A lone tryptophan sits in a loop near the C-terminus of the target, an R3H domain-containing protein from Gongylonema pulchrum, beside helices bearing both charged and hydrophobic side chains.

Target sequence: MHKNAKDRHMLLQLEEHMIKLVKDPERNSQKFPAMSSYNRMLVHRVAAFFGLDHNVDQNGTAVVVNKTSHTRLFWTCL

Starting nanobody: QVQLQESGGGLVQAGGSLRLSCAASGNLIDLLIMGWYRQAPGKEREFVAAIGFTGYANYADSVKGRFTISRDNAKNTVYLQMNSLKPEDTAVYYCASGMGDYWGQGTQVTVSS

Structure prediction before any mutation:
Amino acid sequence: MHKNAKDRHMLLQLEEHMIKLVKDPERNSQKFPAMSSYNRMLVHRVAAFFGLDHNVDQNGTAVVVNKTSHTRLFWTCL
Amino acid sequence: QVQLQESGGGLVQAGGSLRLSCAASGNLIDLLIMGWYRQAPGKEREFVAAIGFTGYANYADSVKGRFTISRDNAKNTVYLQMNSLKPEDTAVYYCASGMGDYWGQGTQVTVSS
């Protein structure tokens, strides 16, 4: 599907940003640019894989992810 | 719907190598993080390795340096190269995706001494 190529690119970039955040001991959060409701849903789904909190800003257009005590690069248990 | 099909298991002598494959289909978000788990008879399932779309990989300590996970994003296929195999690597190996929500049926790996 044509949608898969755009989604694949977006997911790859989101994963890169999440990995960089998780690995950076100096940062606890990442704000993403304003984006469509569909792309915000992708941010929410990727953030969940890393155990990050994910909230929208006051305008409801940008997602902010935050480290938690459960944040990890990949989950290792079932 | 996610479908995962493992292949490449078999019998091998200690010190040998095997390469497992997992062909996957489904929604791309559900295939973002894929990995391998294993379960020996009478033991709990244990994590082996996981890999994301970027190729960033994570390994259990027991397999580091011996196993390599890789993926071909164009084919939605994940591989586990297992080198320097030991009898304690004997298990059913499962491909998994999502947050552990999707599992293959498993492929048997038997390492004889």

Structures and the direction of each change in binding came from computation, with no measurement to confirm them. Numbering runs sequentially along each chain, not by an antibody scheme.

## Mutant 1

Leu28 to Ser in CDR1, with Phe53 to Tyr and Tyr56 to Pro in CDR2, gave a large predicted loss. The old aromatics had rested on target Arg8, Leu11, Ile19, Leu73 and Phe74. The mutant could not be placed reliably, and no single replacement could be blamed.

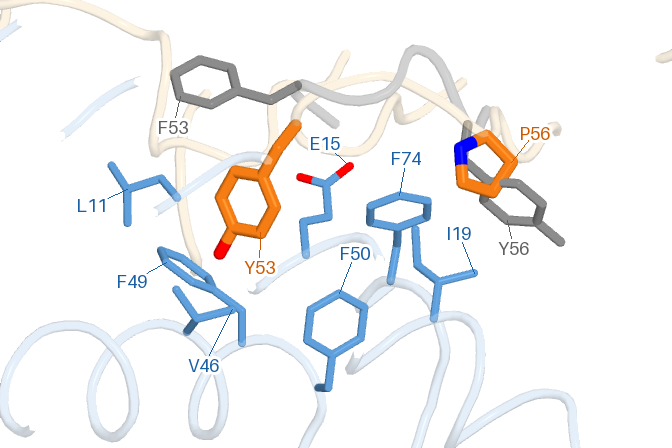
Phe53 to Tyr and Tyr56 to Pro laid onto the earlier pose, with old side chains gray, new ones orange, and target residues including Leu11, Glu15 and Phe74 blue. Only one of the repeated predictions is pictured each time, with dashes for its possible hydrogen bonds; a bond that most other predictions lack is treated as absent in the text.

## Mutant 2

Leu32 to Ala in CDR1 came out behind in the prediction. Leucine had touched target Val46 and Phe49, whereas alanine reached only Phe49, probably leaving this hydrophobic patch underfilled.

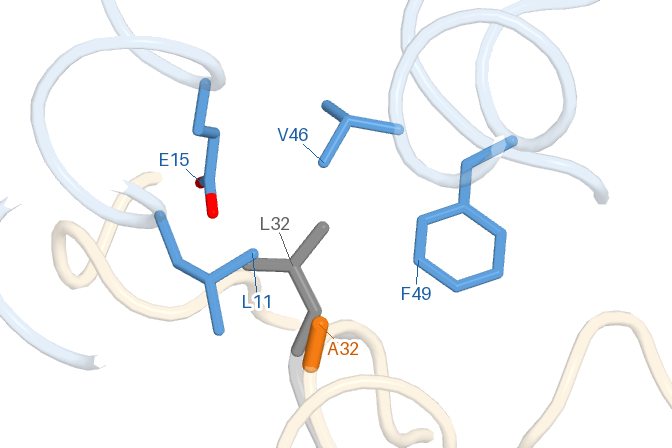
Leu32 to Ala beside target Val46 and Phe49.

## Mutant 3

With Leu28 to Glu in CDR1, plus Ala50 to Tyr and Thr54 to His in CDR2, predicted affinity decreased sharply. Thr54 had hydrogen-bonded to target Glu15, an arrangement histidine might not reproduce, but no dependable pose emerged to test that idea.

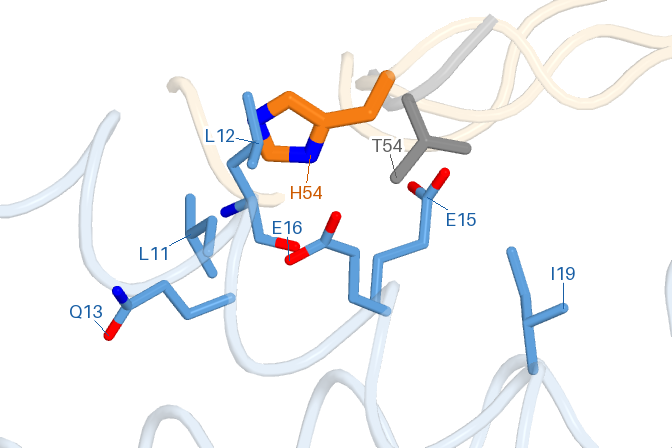
Thr54 to His laid onto the earlier pose, near target Glu15 and Glu16.

## Mutant 4

Leu28 to Ala in CDR1 brought a predicted gain and became the best design so far. Leucine had lain against target Asn4, Asp7 and Arg8. Alanine kept the latter two and made a backbone hydrogen bond to Asn4, perhaps because a smaller side chain let the loop approach this polar surface.

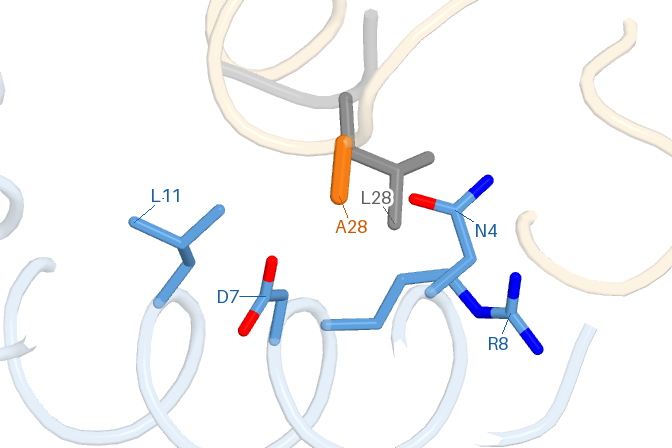
Leu28 to Ala beside target Asn4, Asp7 and Arg8.

## Mutant 5

Ile29 to Gln in CDR1, with Phe53 to Asn and Tyr56 to Met in CDR2, was far inferior by the score. The original residues had covered target Leu11, Leu12, Ile19, Leu42 and Phe74, among others. Polar amides probably suited that surface poorly, though the new pose was too uncertain to interpret.

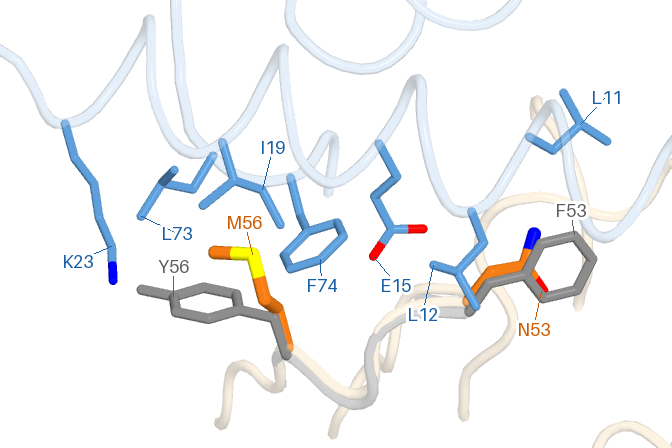
Tyr56 to Met and Phe53 to Asn laid onto the earlier pose, near target Leu11, Ile19 and Phe74.

## Mutant 6

Asn27 to Glu in CDR1 fell far behind in the prediction. Asparagine had only grazed target Asn4, and the mutant had no trustworthy pose, so the contacts did not explain the result.

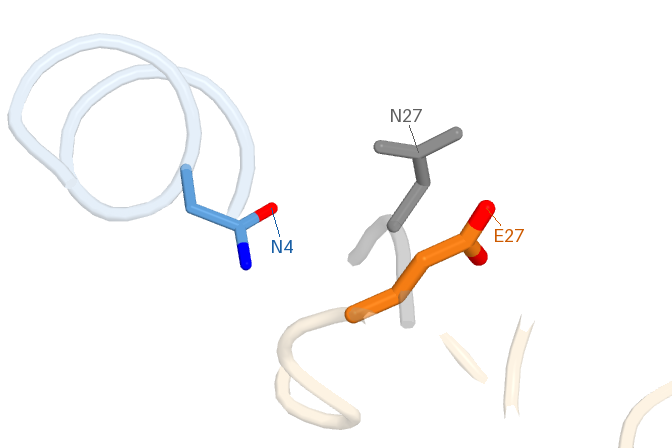
Asn27 to Glu laid onto the earlier pose, near target Asn4.

## Mutant 7

Gly100 to Pro in CDR3 increased predicted affinity and was carried forward. Glycine had made no stable contact, but proline settled against target Trp75, as did framework Tyr37 and Phe47. Binder Asn58 gained a hydrogen bond to the backbone of target Leu73, while contacts with target Leu78 disappeared. Proline plausibly both stiffened the loop and gave the indole a nonpolar ring to lie against.

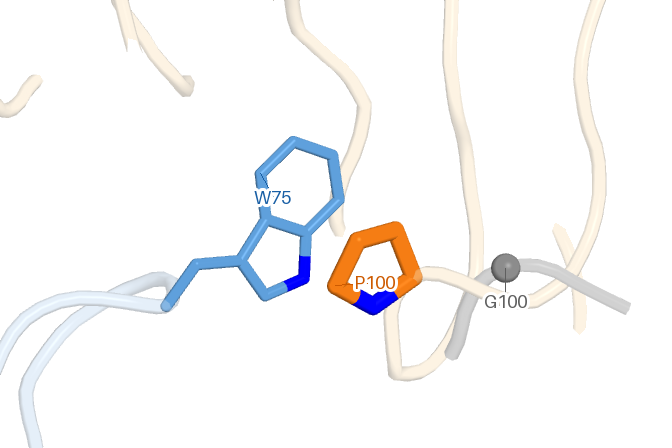
Gly100 to Pro beside target Trp75.

## Mutant 8

Asp30 to Glu in CDR1 produced a large predicted loss. Aspartate had formed a salt bridge with target Arg45. Since the charge was preserved, the extra length may have fitted this version of the loop badly, but no reliable pose showed how.

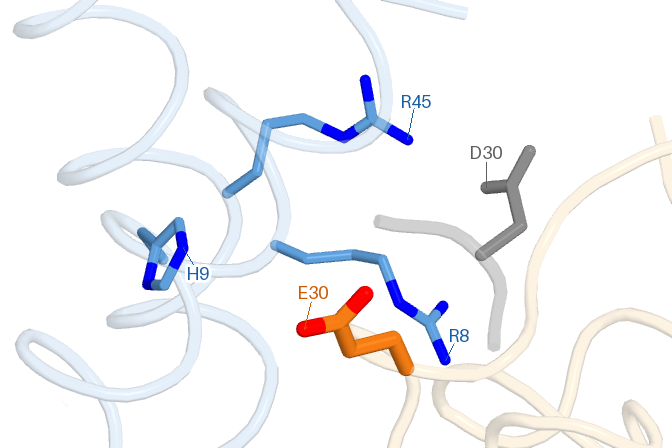
Asp30 to Glu laid onto the earlier pose, near target Arg8 and Arg45.

## Mutant 9

Ala28 to Leu, Ile29 to Val and Asp30 to Glu, all in CDR1, came out ahead in the prediction, and all three entered the best design so far. Leu28 met target Asp7, Arg8 and Leu11, and Val29 exchanged target Phe49 for Leu42. Glu30 kept the bridge to target Arg45, now joined by binder Asp101.

Glutamate alone had just fared badly, and leucine had earlier trailed alanine. The smaller valine may have let the loop accommodate both, although it was never tested alone.

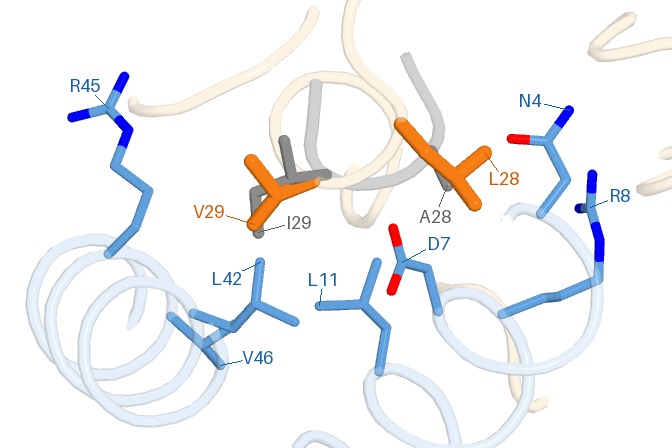
Ile29 to Val and Ala28 to Leu beside target Arg8, Leu11, Leu42 and Arg45.

## Mutant 10

Predicted affinity decreased steeply with Tyr56 to Trp in CDR2. Tryptophan kept target Ile19, Leu73 and Phe74 and added Lys23, but binder Asn58 lost its hydrogen bonds to target Leu73 and Thr76. The larger ring apparently gained surface at a neighbor's expense.

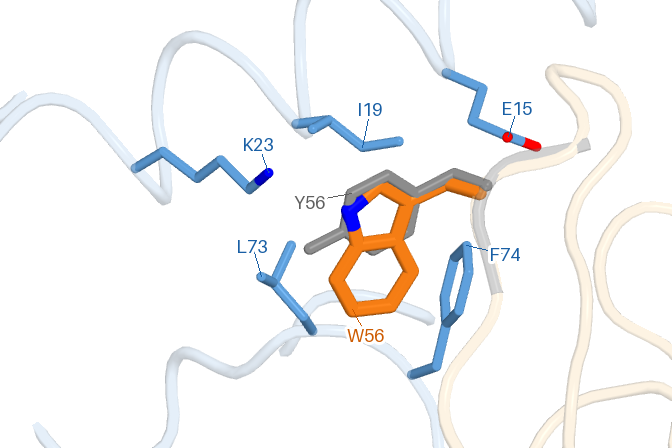
Tyr56 to Trp beside target Ile19, Lys23, Leu73 and Phe74.

## Mutant 11

Glu30 to Leu and Met34 to Phe in CDR1, with Phe53 to Val in CDR2, finished far behind in the prediction. Leu30 could not form the salt bridge to target Arg45, and Val53 touched target Leu12 and Glu15 instead of Arg8 and Leu11. Either change could have been costly, while position 34 stayed at the edge of target Trp75.

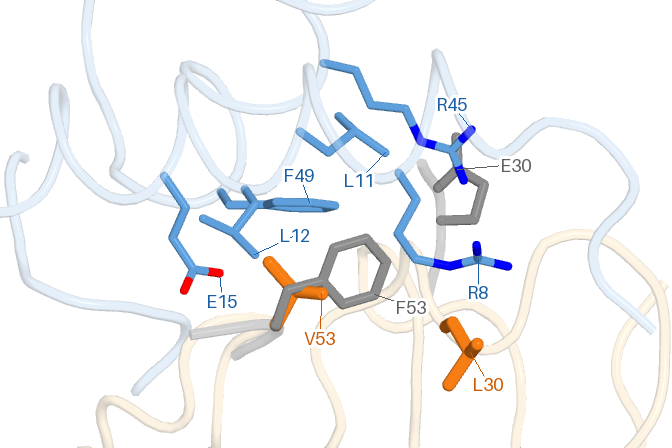
Phe53 to Val and Glu30 to Leu beside target Leu11, Glu15 and Arg45.

## Mutant 12

Pro100 to Arg in CDR3 was much inferior by the score. Arginine still touched target Trp75 and also reached Leu78, but binder Leu28 slipped off target Asp7 and Leu11. This suggested that proline contributed loop shape as well as contact.

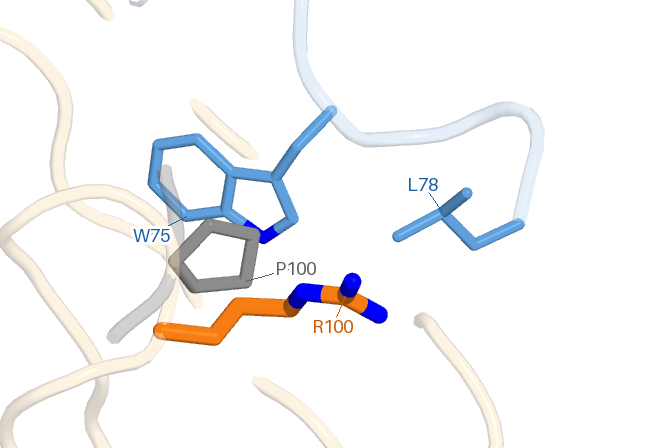
Pro100 to Arg beside target Trp75 and Leu78.

## Mutant 13

Gly52 to Arg in CDR2 led to a large predicted loss. Where glycine had hardly reached the target, arginine made a salt bridge with target Glu15 and hydrogen bonds to the backbones of Phe49 and Leu73. However, binder Leu28, Val29 and Phe47 each lost a contact, so fitting the long side chain may have shifted the whole nanobody.

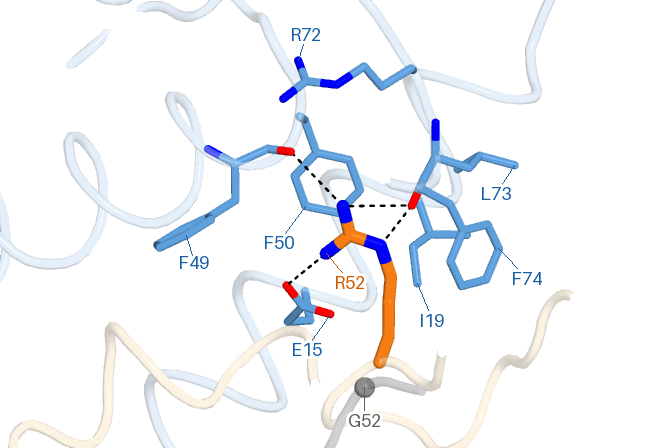
Gly52 to Arg among target Glu15, Phe49, Phe50, Leu73 and Phe74.

## Mutant 14

Glu30 to Asp in CDR1, with Ile51 to Val and Phe53 to Arg in CDR2, decreased predicted affinity. The bridge to target Arg45 survived, and position 51 remained peripheral. Arg53 kept the backbone hydrogen bond to target Glu15 but left Arg8 and Leu11 for Leu12, making lost aromatic packing a plausible but unproven cause.

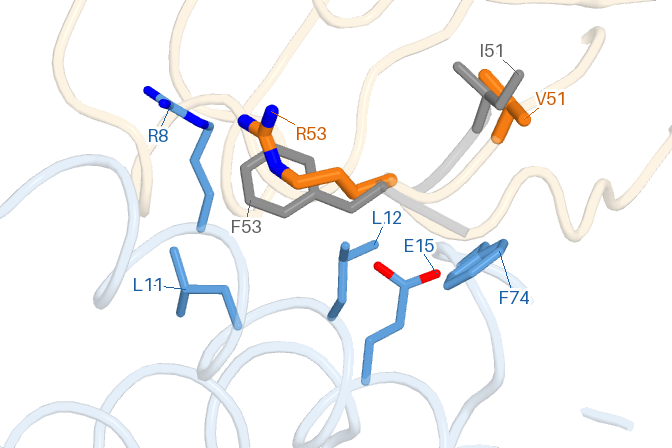
Phe53 to Arg and Ile51 to Val beside target Leu11, Leu12, Glu15 and Phe74.

## Mutant 15

Asp101 to Gly in CDR3 came out far behind in the prediction. Aspartate had supplied the second salt bridge to target Arg45, and glycine made no lasting contact. The missing charge probably mattered, perhaps along with a looser loop.

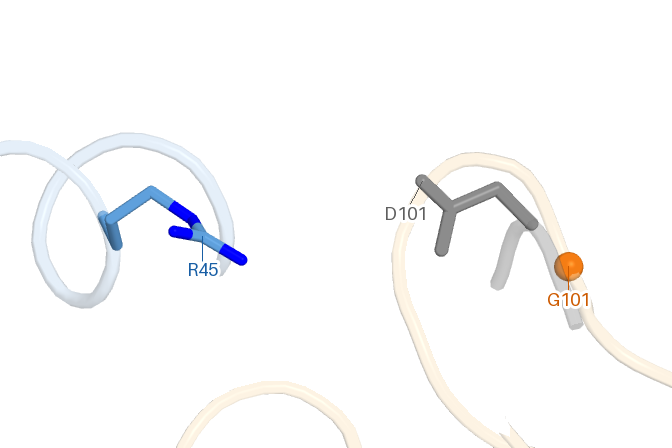
Asp101 to Gly beside target Arg45.

## Mutant 16

Leu32 to Lys, Asn58 to Leu and Ala96 to Trp, one in each CDR, gave a heavy predicted loss. No pose was convincing, and each replacement was suspect. Lysine brought charge to a position facing target Leu11 and Val46, leucine lacked the amide that had bonded to target Leu73 and Thr76, and tryptophan may have crowded target Trp75.

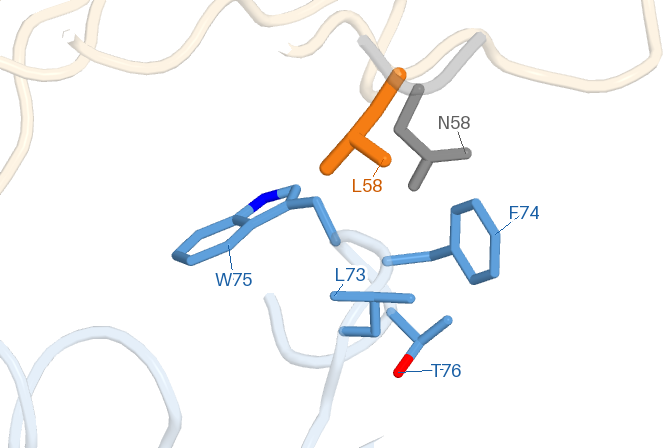
Asn58 to Leu beside target Leu73 and Thr76.

## Mutant 17

With Gly35 to Val in CDR1, predicted affinity decreased greatly. Glycine had just brushed target Trp75. Valine made no steady contact, and binder Leu28 and Leu32 lost packing. The added bulk may have disturbed the binding face, but local contacts explained little.

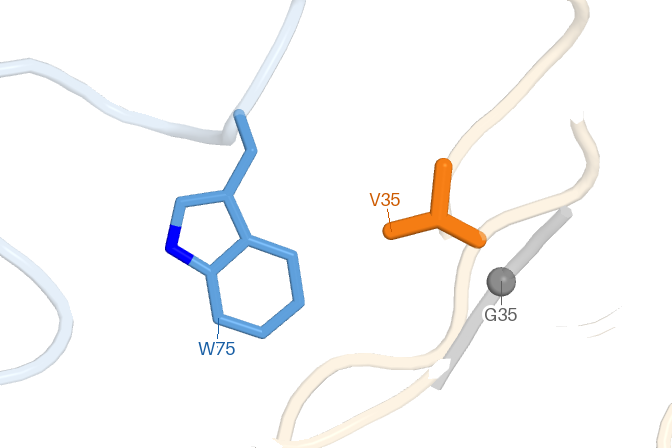
Gly35 to Val beside target Trp75.

## Mutant 18

Ala50 to Thr and Thr54 to Ser in CDR2, with Tyr102 to Lys in CDR3, proved far inferior by the score. Ser54 kept both hydrogen bonds to target Glu15 but no longer packed against Leu12, Glu15 or Glu16, hinting at a role for threonine's methyl group. Thr50 added target Phe74 and Lys102 lost a faint contact with target Arg45, so the cause was not isolated.

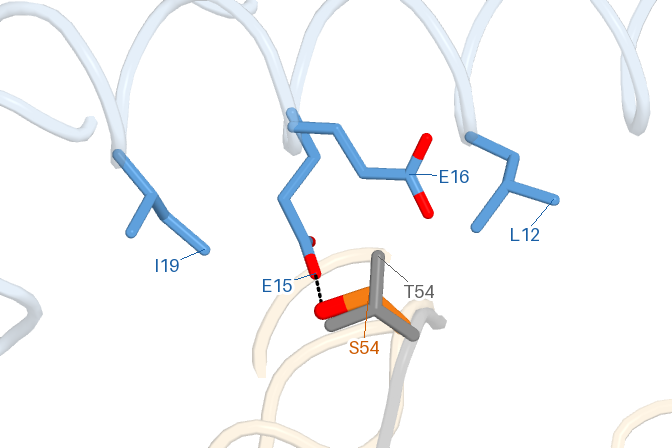
Thr54 to Ser beside target Leu12, Glu15 and Glu16.

## Mutant 19

Gly98 to Phe in CDR3 resulted in a large predicted loss. Glycine's backbone hydrogen bond to target Trp75 gave way to packing against Trp75 and Thr76, and binder Ile33 lost target Phe74. The ring probably prevented the backbone's close approach.

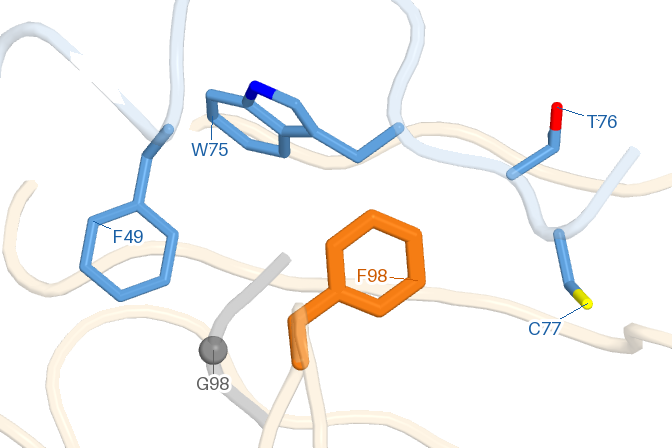
Gly98 to Phe beside target Trp75 and Thr76.

## What the predictions favor

Mutant 9 was the best design overall, far ahead of the start in the prediction. It carried Ile29 to Val, Asp30 to Glu and Gly100 to Pro, with position 28 back at leucine.

Final sequence: QVQLQESGGGLVQAGGSLRLSCAASGNLVELLIMGWYRQAPGKEREFVAAIGFTGYANYADSVKGRFTISRDNAKNTVYLQMNSLKPEDTAVYYCASGMPDYWGQGTQVTVSS

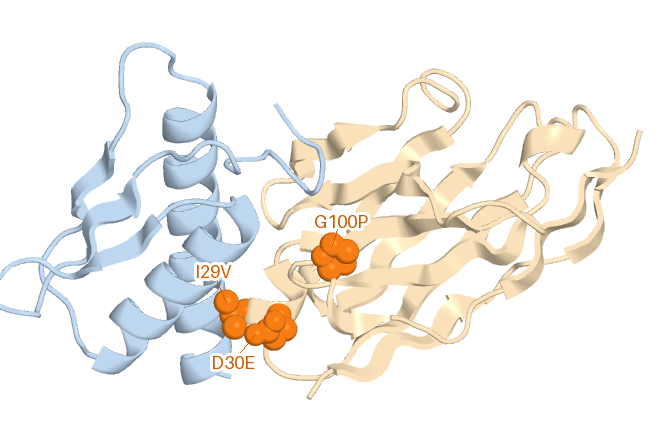
The final complex, with the target pale blue, the binder pale orange, and side chains that differ from the start as orange spheres.

The predictions favor a binder that surrounds target Trp75, here with Ile33, Tyr37, Phe47, Ala50, Ala96 and Pro100, while Asn58 and the backbones of Gly98 and Met99 hydrogen-bond to the same target loop. They also favor acidic side chains at binder positions 30 and 101 facing target Arg45, although glutamate at 30 came out ahead only alongside Leu28 and Val29.

Along the target's helices, the preferred binder has aliphatic side chains at 29 and 32, phenylalanine at 53, tyrosine at 56, and threonine at 54 to bond with target Glu15. The predictions disfavor shrinking Leu32, enlarging Tyr56, putting glutamate at 27, or adding bulk at glycines 35, 52 and 98. Larger side chains often made new contacts yet brought predicted losses, so each replacement is best judged by its effect on the whole interface.